Reshaping a minibinder's interface with acyl-CoA thioester hydrolase YciA

The target was acyl-CoA thioester hydrolase YciA: MSDAPEQPPEYQPVGRIIAMPADTNPEGDIFGGWLLAQMDVAGATPAFELACGRCATVALDGMVFHQPVSVGDEVSIYAHVIGSGRTSIRVHVEAWKRARGQPQAASVRVTQGVFTYVAIDEHRKPRALPGKE

The starting design was a 91-residue minibinder: MSESDLEVVYAKERVSAINGRKFFSIAFAFGDEFYFALAEVYEDEVFVFIVEGSDDDKYDEDEIEEIKEEVKEYIKKKFPGKKVHAKFVNQ

The two are predicted to dock like this:
């Protein structure tokens, strides 16, 4: 049997969006930068939960693009925490697409990356995560 | 003019394997706020997508435009001769 990673994560996506014409690049595909920004927003959800409060995005690493996104594609964004330090949280985020008008279309991974968030206090200063200070 | 309230605390350049397109990610401080931005670089243009911080803090329109202009100036120095566009995501 094939072990190829042809399916999205089995857990619920953090967000699902339909790619719209307003978000297209000069070549008619969806801006990769726009998608990465959506992934940052999505990764903040599990980061906020772990930090029990505000976070700021401080890094994006390990970014890989596999496929372009077309107008009308349904994009599902998945995120989960892969590690944490005293103030920081690393979140693996990936985006998968499925053609909107094709209910039998297989999902295809578009991109992934690791976003690093830092917990911040009311004055936007770094603060320790619960249980780390 | 040359003085900026924008302080870049992280910047990373990546190249897409699909088409060789360059991406530039930036974490920066402006005033007491931190922001993250994704720049997608084309032959004659750069498109920048600015992400508001993790909370739902409200920004006034004058501050939004000021941040956009400061980010555009930073990007213009990195990519001379290109037109730079900037927007806040989900604004």
């Amino acid at each position: 049997m094939s072990d190829a990673p042809e399916q999205p994560p089995e857990y619920q996506p953090v967000g699902r969006i339909i790619a719209m014409p307003a978000d297209t690049n000069p070549e008619g595909d969806i801006f990769g930068g726009w998608l990465l920004a959506q992934m940052d927003v999505a990764g903040a959800t599990p980061a906020f939960e772990l930090a029990c409060g505000r976070c700021a995005t401080v890094a994006l690493d390990g970014m890989v693009f596999h496929q372009p996104v077309s107008v009308g594609d349904e994009v599902s964004i998945y995120a989960h925490v892969i590690g944490s330090g005293r103030t920081s949280i690393r979140v693996h985020v990936e985006a998968w697409k499925r053609a909107r008008g094709q209910p039998q279309a297989a999902s295809v991974r578009v991109t992934q990356g690791v976003f690093t968030y830092v917990a911040i206090d009311e004055h936007r200063k770094p603060r320790a995560l619960p249980g780390k200070e | 003019m040359s003085e900026s309230d924008l302080e870049v605390v992280y910047a990373k350049e990546r190249v897409s394997a699909i088409n060789g397109r360059k991406f530039f990610s930036i974490a920066f401080a402006f005033g007491d706020e931190f922001y993250f931005a994704l720049a997608e670089v084309y032959e004659d243009e750069v498109f920048v997508f600015i992400v508001e911080g993790s909370d739902d803090d409200k920004y006034d329109e004058d501050e939004i435009e000021e941040i956009k202009e400061e980010v555009k100036e930073y990007i213009k120095k990195k990519f001379p001769g290109k037109k730079v566009h900037a927007k806040f995501v989900n604004q």

The binder laid a sheet across the target's Gly32 to Ala37 helical segment and a neighboring strand around Val58. Target loops bearing Glu27, Phe31, Phe65 and Arg124 bordered the site. All structures and binding outcomes here were computed, and none was measured. Each candidate added swaps to the template, meaning the best design so far, and was compared with it.

The first candidate combined E40M and V89A. Binder Glu40, on strand 3, lay against target Phe31 and hydrogen-bonded to the backbone of Gly32 and Gly33, while the binder's loop residue Val89 touched target Ala37. Predicted binding strength was far lower than the template's. No reliable pose emerged, perhaps because methionine cannot replace a carboxylate as a partner for backbone amides at the start of a helix.

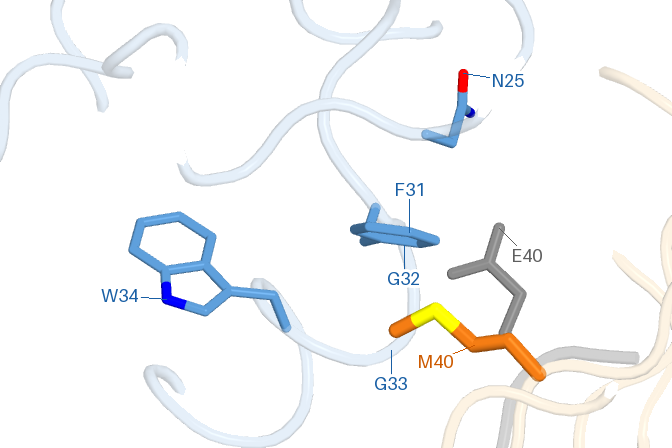
E40M is overlaid on the earlier pose near target Phe31, Gly32 and Gly33, with the old side chain gray, the new one orange and target residues blue. Here and below, any dashes link polar atoms that lie close in one sampled model; the description keeps to bonds found in a majority of the models.

Next came F49I and S54V. Binder Phe49, on strand 4, rested on target Phe31, Gly33 and Trp34, and the binder's loop residue Ser54 grazed target Arg54. With these swaps, the design ended up binding far worse in the prediction. Its placement was uncertain, but isoleucine may have been a poor substitute for a flat ring on this aromatic patch.

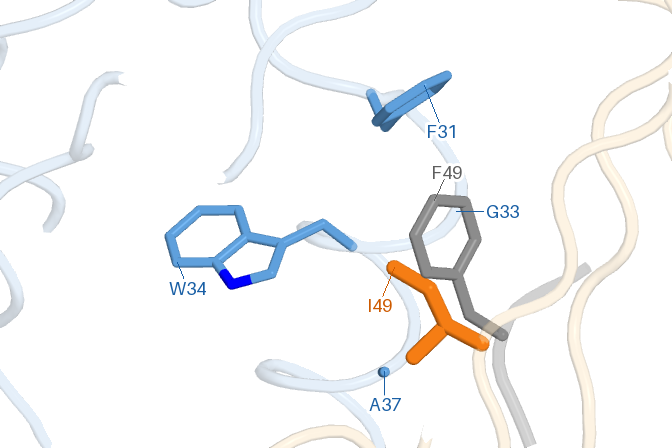
F49I is shown with target Phe31, Gly33, Trp34 and Ala37.

R21H and Y42T changed binder Arg21, which formed a salt bridge from strand 2 to target Glu27, and binder Tyr42, which reached from a loop to target Asn25, Pro26 and Phe31. The model suggested that the pair left affinity lower than before. Neither replacement kept a stable contact, probably because both were too short to reach this target loop.

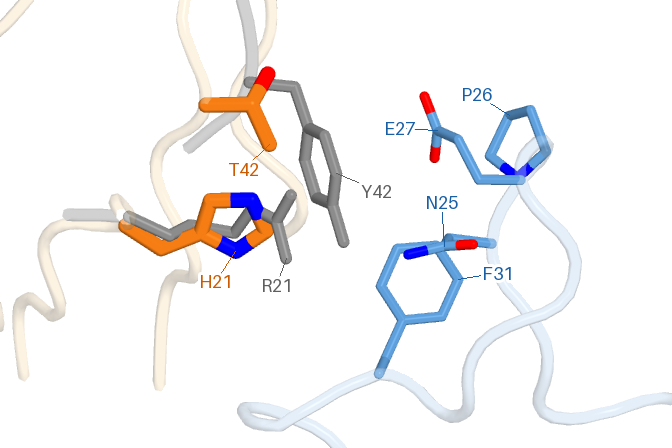
Y42T and R21H appear beside target Asn25, Pro26, Glu27 and Phe31.

Another candidate carried Y10K and V89I. Binder Tyr10, on strand 1, touched target Val58 and Ala59 and hydrogen-bonded to Asp61 and the Leu60 backbone; binder Val89 met target Ala37. Against the target, this variant was predicted to perform better, and it became the template. Lys10 only brushed the target strand, but Ile89 reached target Gln38 as well as Ala37. Binder Phe36 also gained contact with target Asp40, and binder Ser54 bonded to target Arg54. These additions may have outweighed the tyrosine's lost bonds.

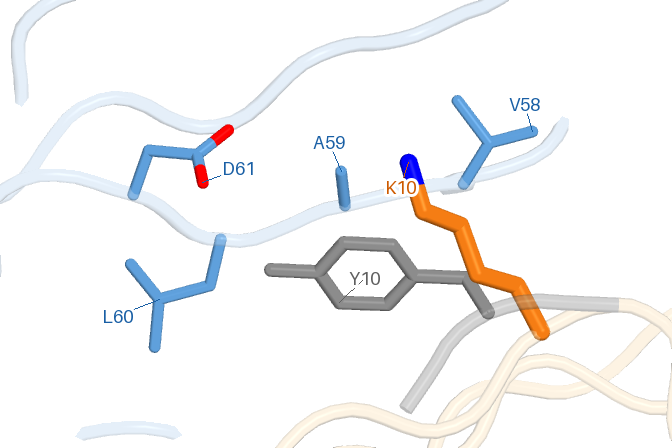
Y10K is shown along target Val58, Ala59, Leu60 and Asp61.

A27D and D32T followed. Binder Ala27, on strand 2, sat against target Val58, and the binder's loop residue Asp32 made a backbone hydrogen bond to target Arg124. Computed binding strength fell far below the template's. Neither new residue held a contact, and placing a charge beside the nonpolar valine plausibly contributed.

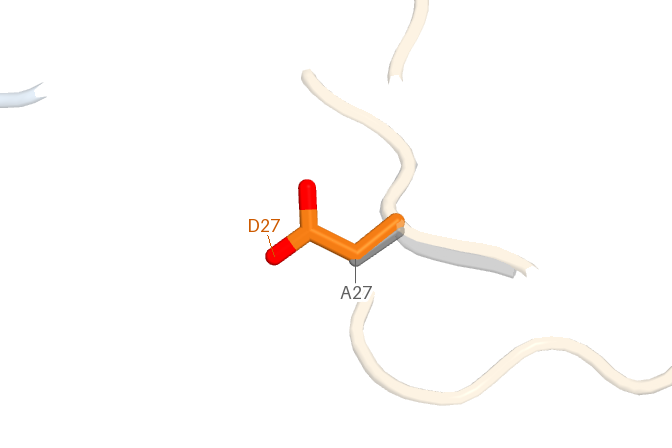
A27D is shown with the old binder overlaid on the new pose and no target residue near enough to draw.

S16M and E40Q altered binder Ser16, which skimmed target Met63 and Phe65 from strand 1, and binder Glu40, the partner of the target's Gly32 and Gly33 backbone. The modelled design ended up binding far worse. Gln40 kept those hydrogen bonds but lost target Phe31, while Met16 settled on target Leu60. A neutral amide may suit the helix end less well than a negative charge, although methionine's bulk could also have been responsible.

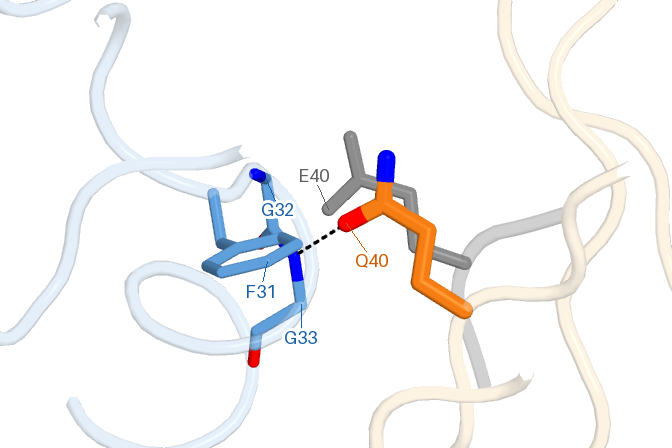
E40Q appears with target Phe31, Gly32 and Gly33.

A27V, S54W and I89L came together. In the template, Ala27 touched target Val58, Ser54 hydrogen-bonded to target Arg54, and Ile89 covered target Ala37 and Gln38. The model put affinity far lower than before. Val27 retained its partner, Trp54 traded the hydrogen bond for contact with target Ala44, and Leu89 lost target Gln38. The added bulk apparently did not repay those losses.

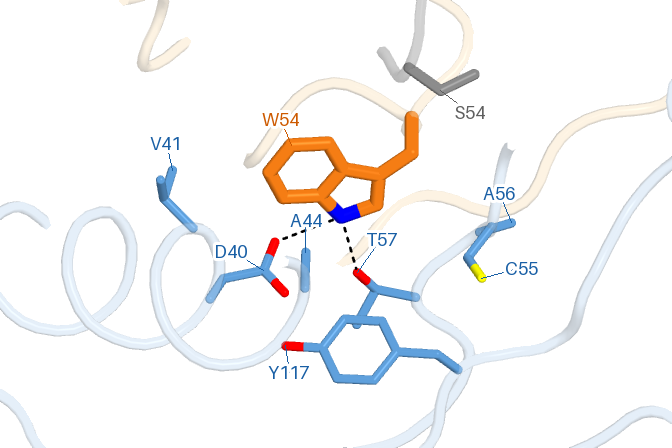
S54W is shown among target Asp40, Val41, Ala44 and Tyr117.

E33D and F34L changed neighbors on strand 3. Binder Glu33 formed salt bridges with target Arg54 and Arg124, while binder Phe34 lay on target Ala56, Ile120 and Arg124. The candidate was predicted to perform far worse than the template. The binder shifted, with Asp33 bridging only to target Arg124 and Leu34 moving to target Val58. The smaller side chains may have lacked the reach to secure this edge.

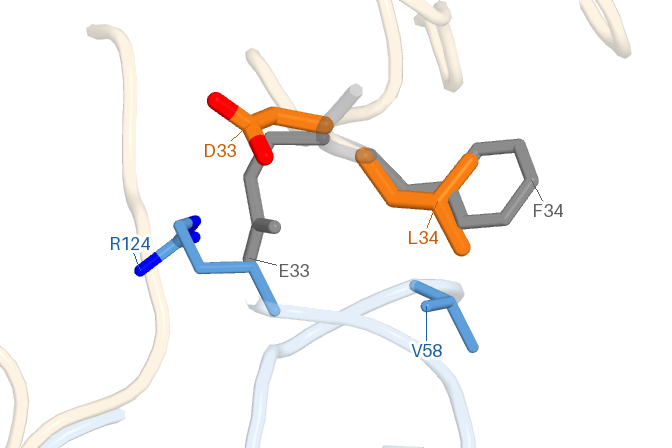
F34L and E33D appear near target Val58 and Arg124, with the old binder overlaid on the new pose.

F36A, L38G and F49Y addressed the middle of the sheet. On strand 3, binder Phe36 touched target Asp40, Thr57, Ala59 and Phe115, and binder Leu38 touched target Gly33, Leu36 and Ala37. Binder Phe49 covered the aromatic patch. Predicted binding strength was far below the template's, and no dependable pose was found. Stripping two central side chains probably hollowed out the interface, and glycine may also have loosened the strand.

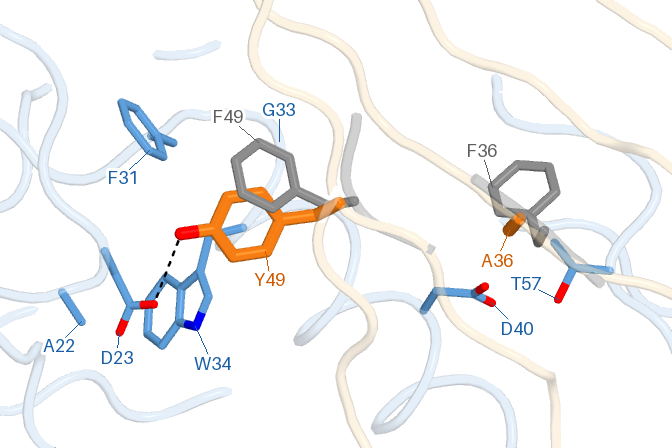
F36A and F49Y are shown with target Asp23, Phe31, Trp34, Asp40 and Thr57.

F49Y was then paired with S16R, replacing the binder's ring on target Phe31, Gly33 and Trp34 and its serine near target Met63. In the calculation, the design ended up binding about as well as before, and the template stayed. Tyr49 preserved the ring contacts and hydrogen-bonded to target Asp23, and Arg16 leaned on target Met63, but binder Ser54 lost its bond to target Arg54. Tyrosine thus looked tolerable, pointing to F36A or L38G as the likelier trouble in the preceding candidate.

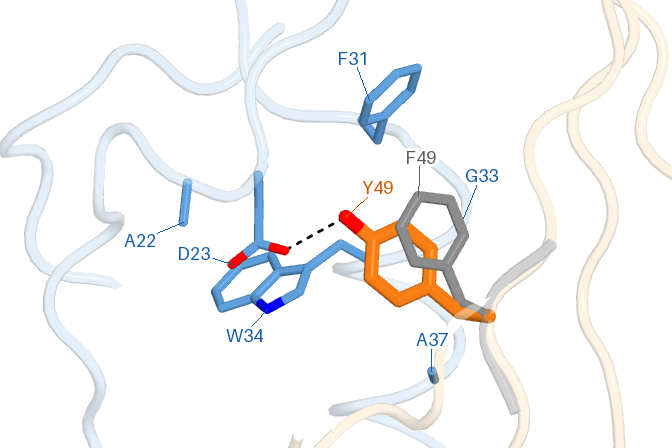
F49Y appears beside target Asp23, Phe31, Gly33 and Trp34.

D32F, F34W and F36N replaced binder Asp32 and Phe34, both in contact with target Arg124, and binder Phe36, which spanned target Asp40 and Thr57. The model suggested much lower affinity. In an altered pose, Phe32 hardly reached target Arg124, Trp34 lay on target Val58 and Pro126, and Asn36 bonded to the target's Thr57 backbone. Binder Phe23 lost contacts with the target helix, so the disruption seemed to spread across the sheet.

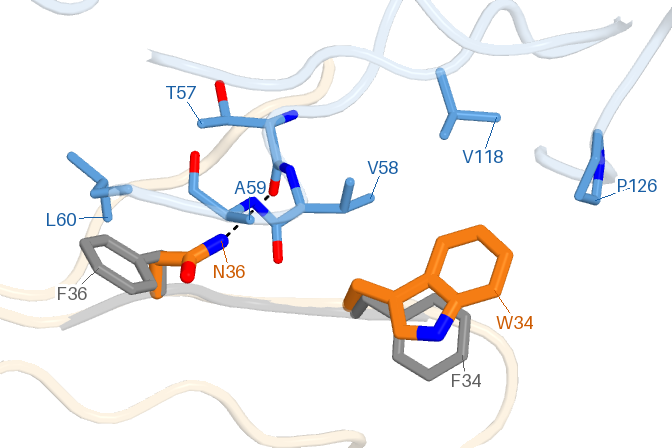
F36N and F34W are shown near target Thr57, Val58, Leu60 and Pro126, with the old binder overlaid on the new pose.

The next candidate combined I18P, F23L and L38Y. The binder's loop residue Ile18 touched target Phe65 and His66, its strand 2 residue Phe23 spanned the target helix, Met63 and Phe65, and its Leu38 sat on that helix. This variant was predicted to outperform the template and replaced it. Pro18 met target Phe65, Gln67 and Pro68, Leu23 kept target Gly32 and Phe65, and Tyr38 added a hydrogen bond to target Asp40. Binder Asn19 also bonded to target Glu27. Proline may have steadied the loop while tyrosine matched a partly polar helix face, but their contributions could not be separated.

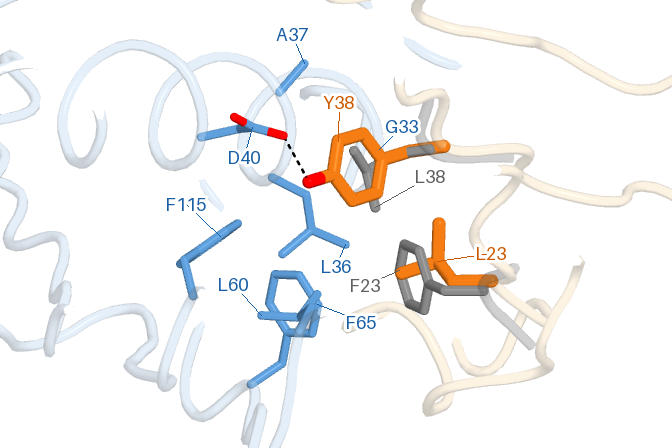
L38Y and F23L appear with target Leu36, Ala37, Asp40 and Phe65.

Y38I and K87Y exchanged that tyrosine and binder Lys87, which formed a salt bridge from strand 5 to target Asp23. Predicted binding strength seemed level with the template's, and neither swap was kept. Ile38 touched target Gly33 and Leu36, while Tyr87 found no lasting partner. The contacts did not explain why losing both polar interactions cost so little.

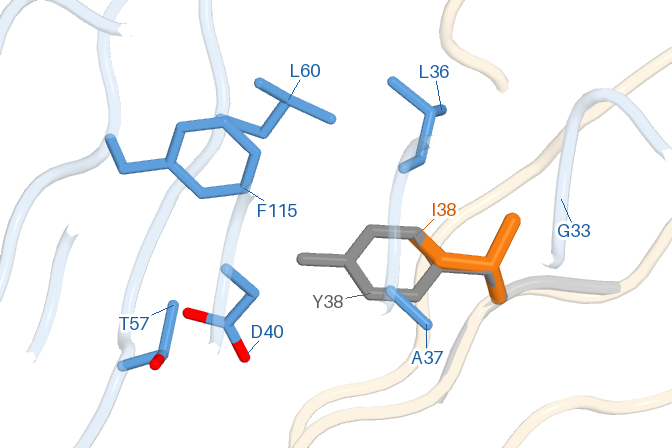
Y38I is shown with target Gly33, Leu36, Ala37 and Asp40.

R21L and F36W changed binder Arg21, the partner of target Glu27, and binder Phe36, now lying along target Thr57, Val58 and Ala59. The design ended up with far worse computed binding. Leu21 made no persistent contact, Trp36 lost target Ala59, and binder Asn19 also let go of target Glu27. Leaving that acid unpaired was a plausible cause, as was a poor fit of the larger ring.

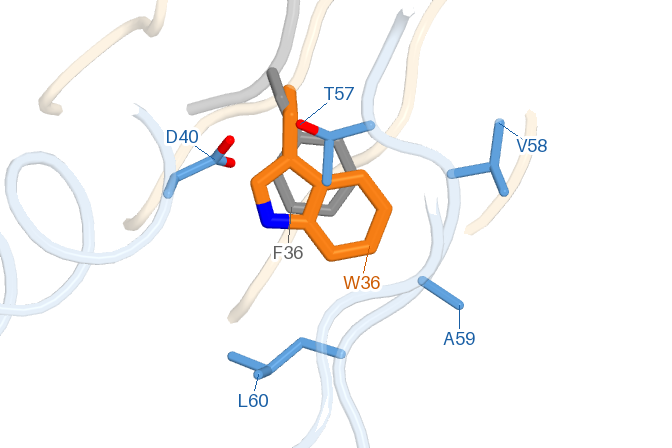
F36W appears alongside target Asp40, Thr57, Val58 and Ala59.

A27Q and F36M replaced binder Ala27, by now without a regular contact, and the same Phe36 on the target strand. The model suggested higher affinity than before, and this candidate became the template. Gln27 hydrogen-bonded to the backbone of target Thr57, and Met36 rested against that residue. Binder Ala29 gained target Arg124, and binder Asp32 made a backbone hydrogen bond to target Arg54. Flexible methionine may have made room for glutamine, which offers a reach and a hydrogen-bond donor that aspartate and valine lack.

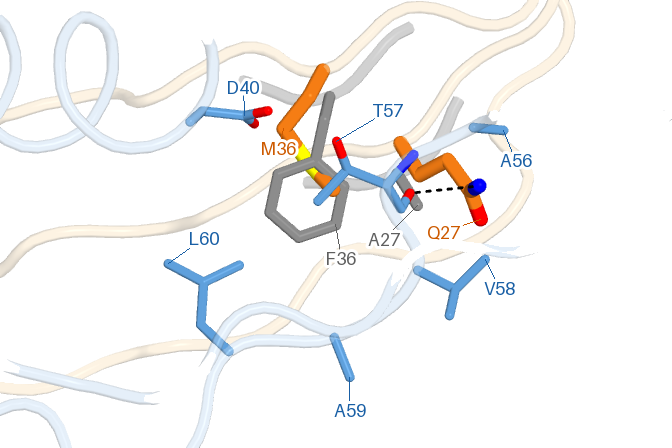
F36M and A27Q are shown with target Asp40, Ala56, Thr57 and Val58.

F47Y and Q91H involved binder Phe47, on strand 4 against target Pro26 and Phe31, and the binder's terminal Gln91, which had no settled partner. The variant was predicted to perform on par with the template, which was retained. Tyr47 kept the same contacts and His91 gained none, suggesting that the added hydroxyl mattered little.

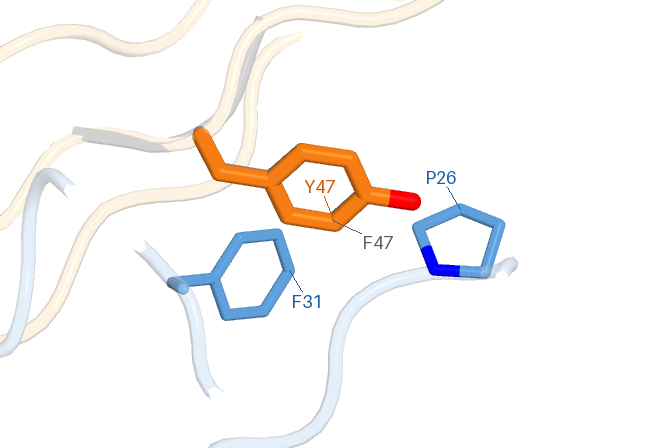
F47Y appears beside target Pro26 and Phe31.

F47Y was also combined with D55G, changing that same ring and a binder loop aspartate with no consistent target contact. Computed binding strength again seemed level, and the template stood. Tyr47 still lay on target Pro26 and Phe31 while Gly55 stayed free, so the interface appeared essentially unchanged.

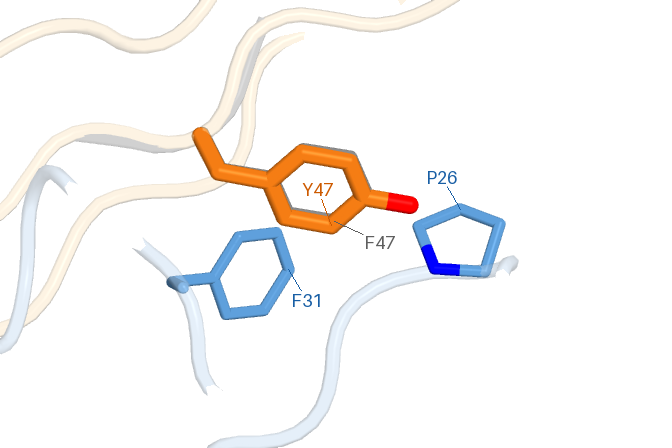
F47Y is drawn for this candidate with target Pro26 and Phe31.

R14L, F34Y and D55G followed. Binder Arg14, on strand 1, touched target Leu60 and bonded to its backbone, binder Phe34 lay on target Ala56 and Arg124, and binder Asp55 was unengaged. The modelled design ended up binding about as well as before and was not adopted. Leu14 kept the packing without the bond, Tyr34 kept both partners, and Gly55 had none. Tyrosine probably preserved the fit at position 34 more closely than leucine or tryptophan had.

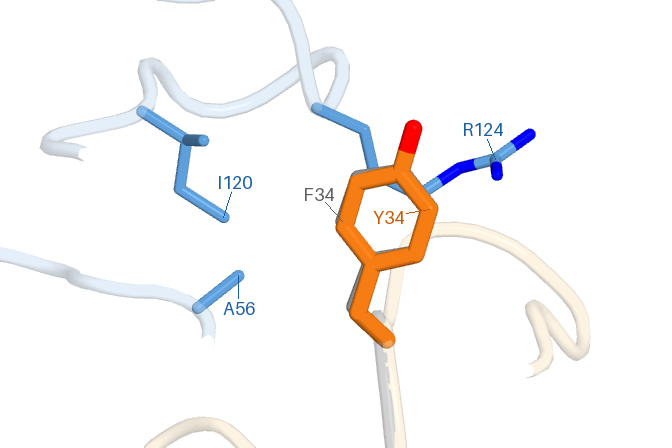
F34Y is shown with target Ala56, Ile120 and Arg124.

P18M and E33I altered binder Pro18, against target Phe65 and Pro68, and binder Glu33, salt-bridged to target Arg54. The model suggested that they left affinity lower than before. Met18 kept proline's partners, but Ile33 only skimmed target Arg54 and Arg124, and binder Val15 and Asn19 lost contacts. Both the missing charge and a looser loop could have contributed.

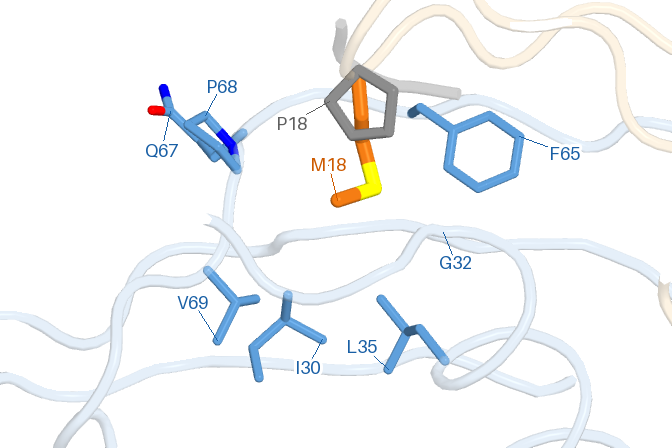
P18M appears near target Phe65, Gln67 and Pro68.

The best design overall carried Y10K, I18P, F23L, A27Q, F36M, L38Y and V89I, and was predicted to bind far better than the start: MSESDLEVVKAKERVSAPNGRKLFSIQFAFGDEFYMAYAEVYEDEVFVFIVEGSDDDKYDEDEIEEIKEEVKEYIKKKFPGKKVHAKFINQ

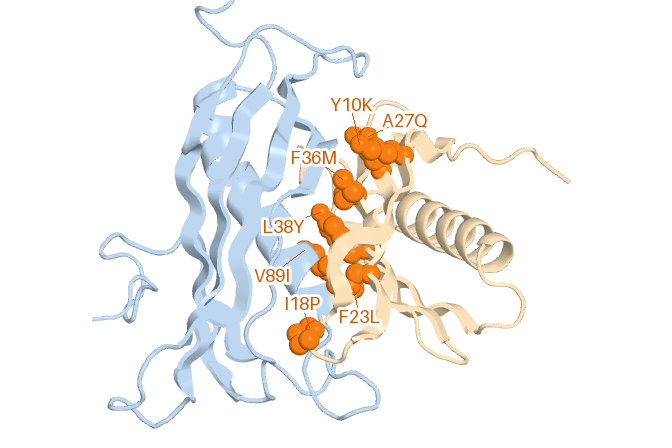
The whole final complex is shown with the target pale blue, the binder pale orange and side chains that differ from the start as orange spheres.

Because swaps always came in groups, the preferences at single positions remain inferences. At the center, the predictions favored binder Glu40 against the target's Gly32 and Gly33 backbone, with aromatic rings at binder positions 42, 47 and 49 around target Phe31. Along the target helix, they favored a substantial side chain such as tyrosine or isoleucine at binder position 38, and isoleucine at 89. Binder Gln27 and Met36 together suited target Thr57, as binder Pro18 and Leu23 suited the region around target Phe65. At the edges, the predictions favored binder Arg21 opposite target Glu27, binder Glu33 opposite target Arg54, and phenylalanine or tyrosine at binder position 34.

The binder changes to avoid, judging by the candidates predicted to bind worse, were removing the charge at 21, 33 or 40, shortening Glu33, and replacing the rings at 34, 42 or 49 with smaller side chains. The same caution applied to hollowing out 36 and 38, putting aspartate or valine at 27, and introducing tryptophan at 34, 36 or 54.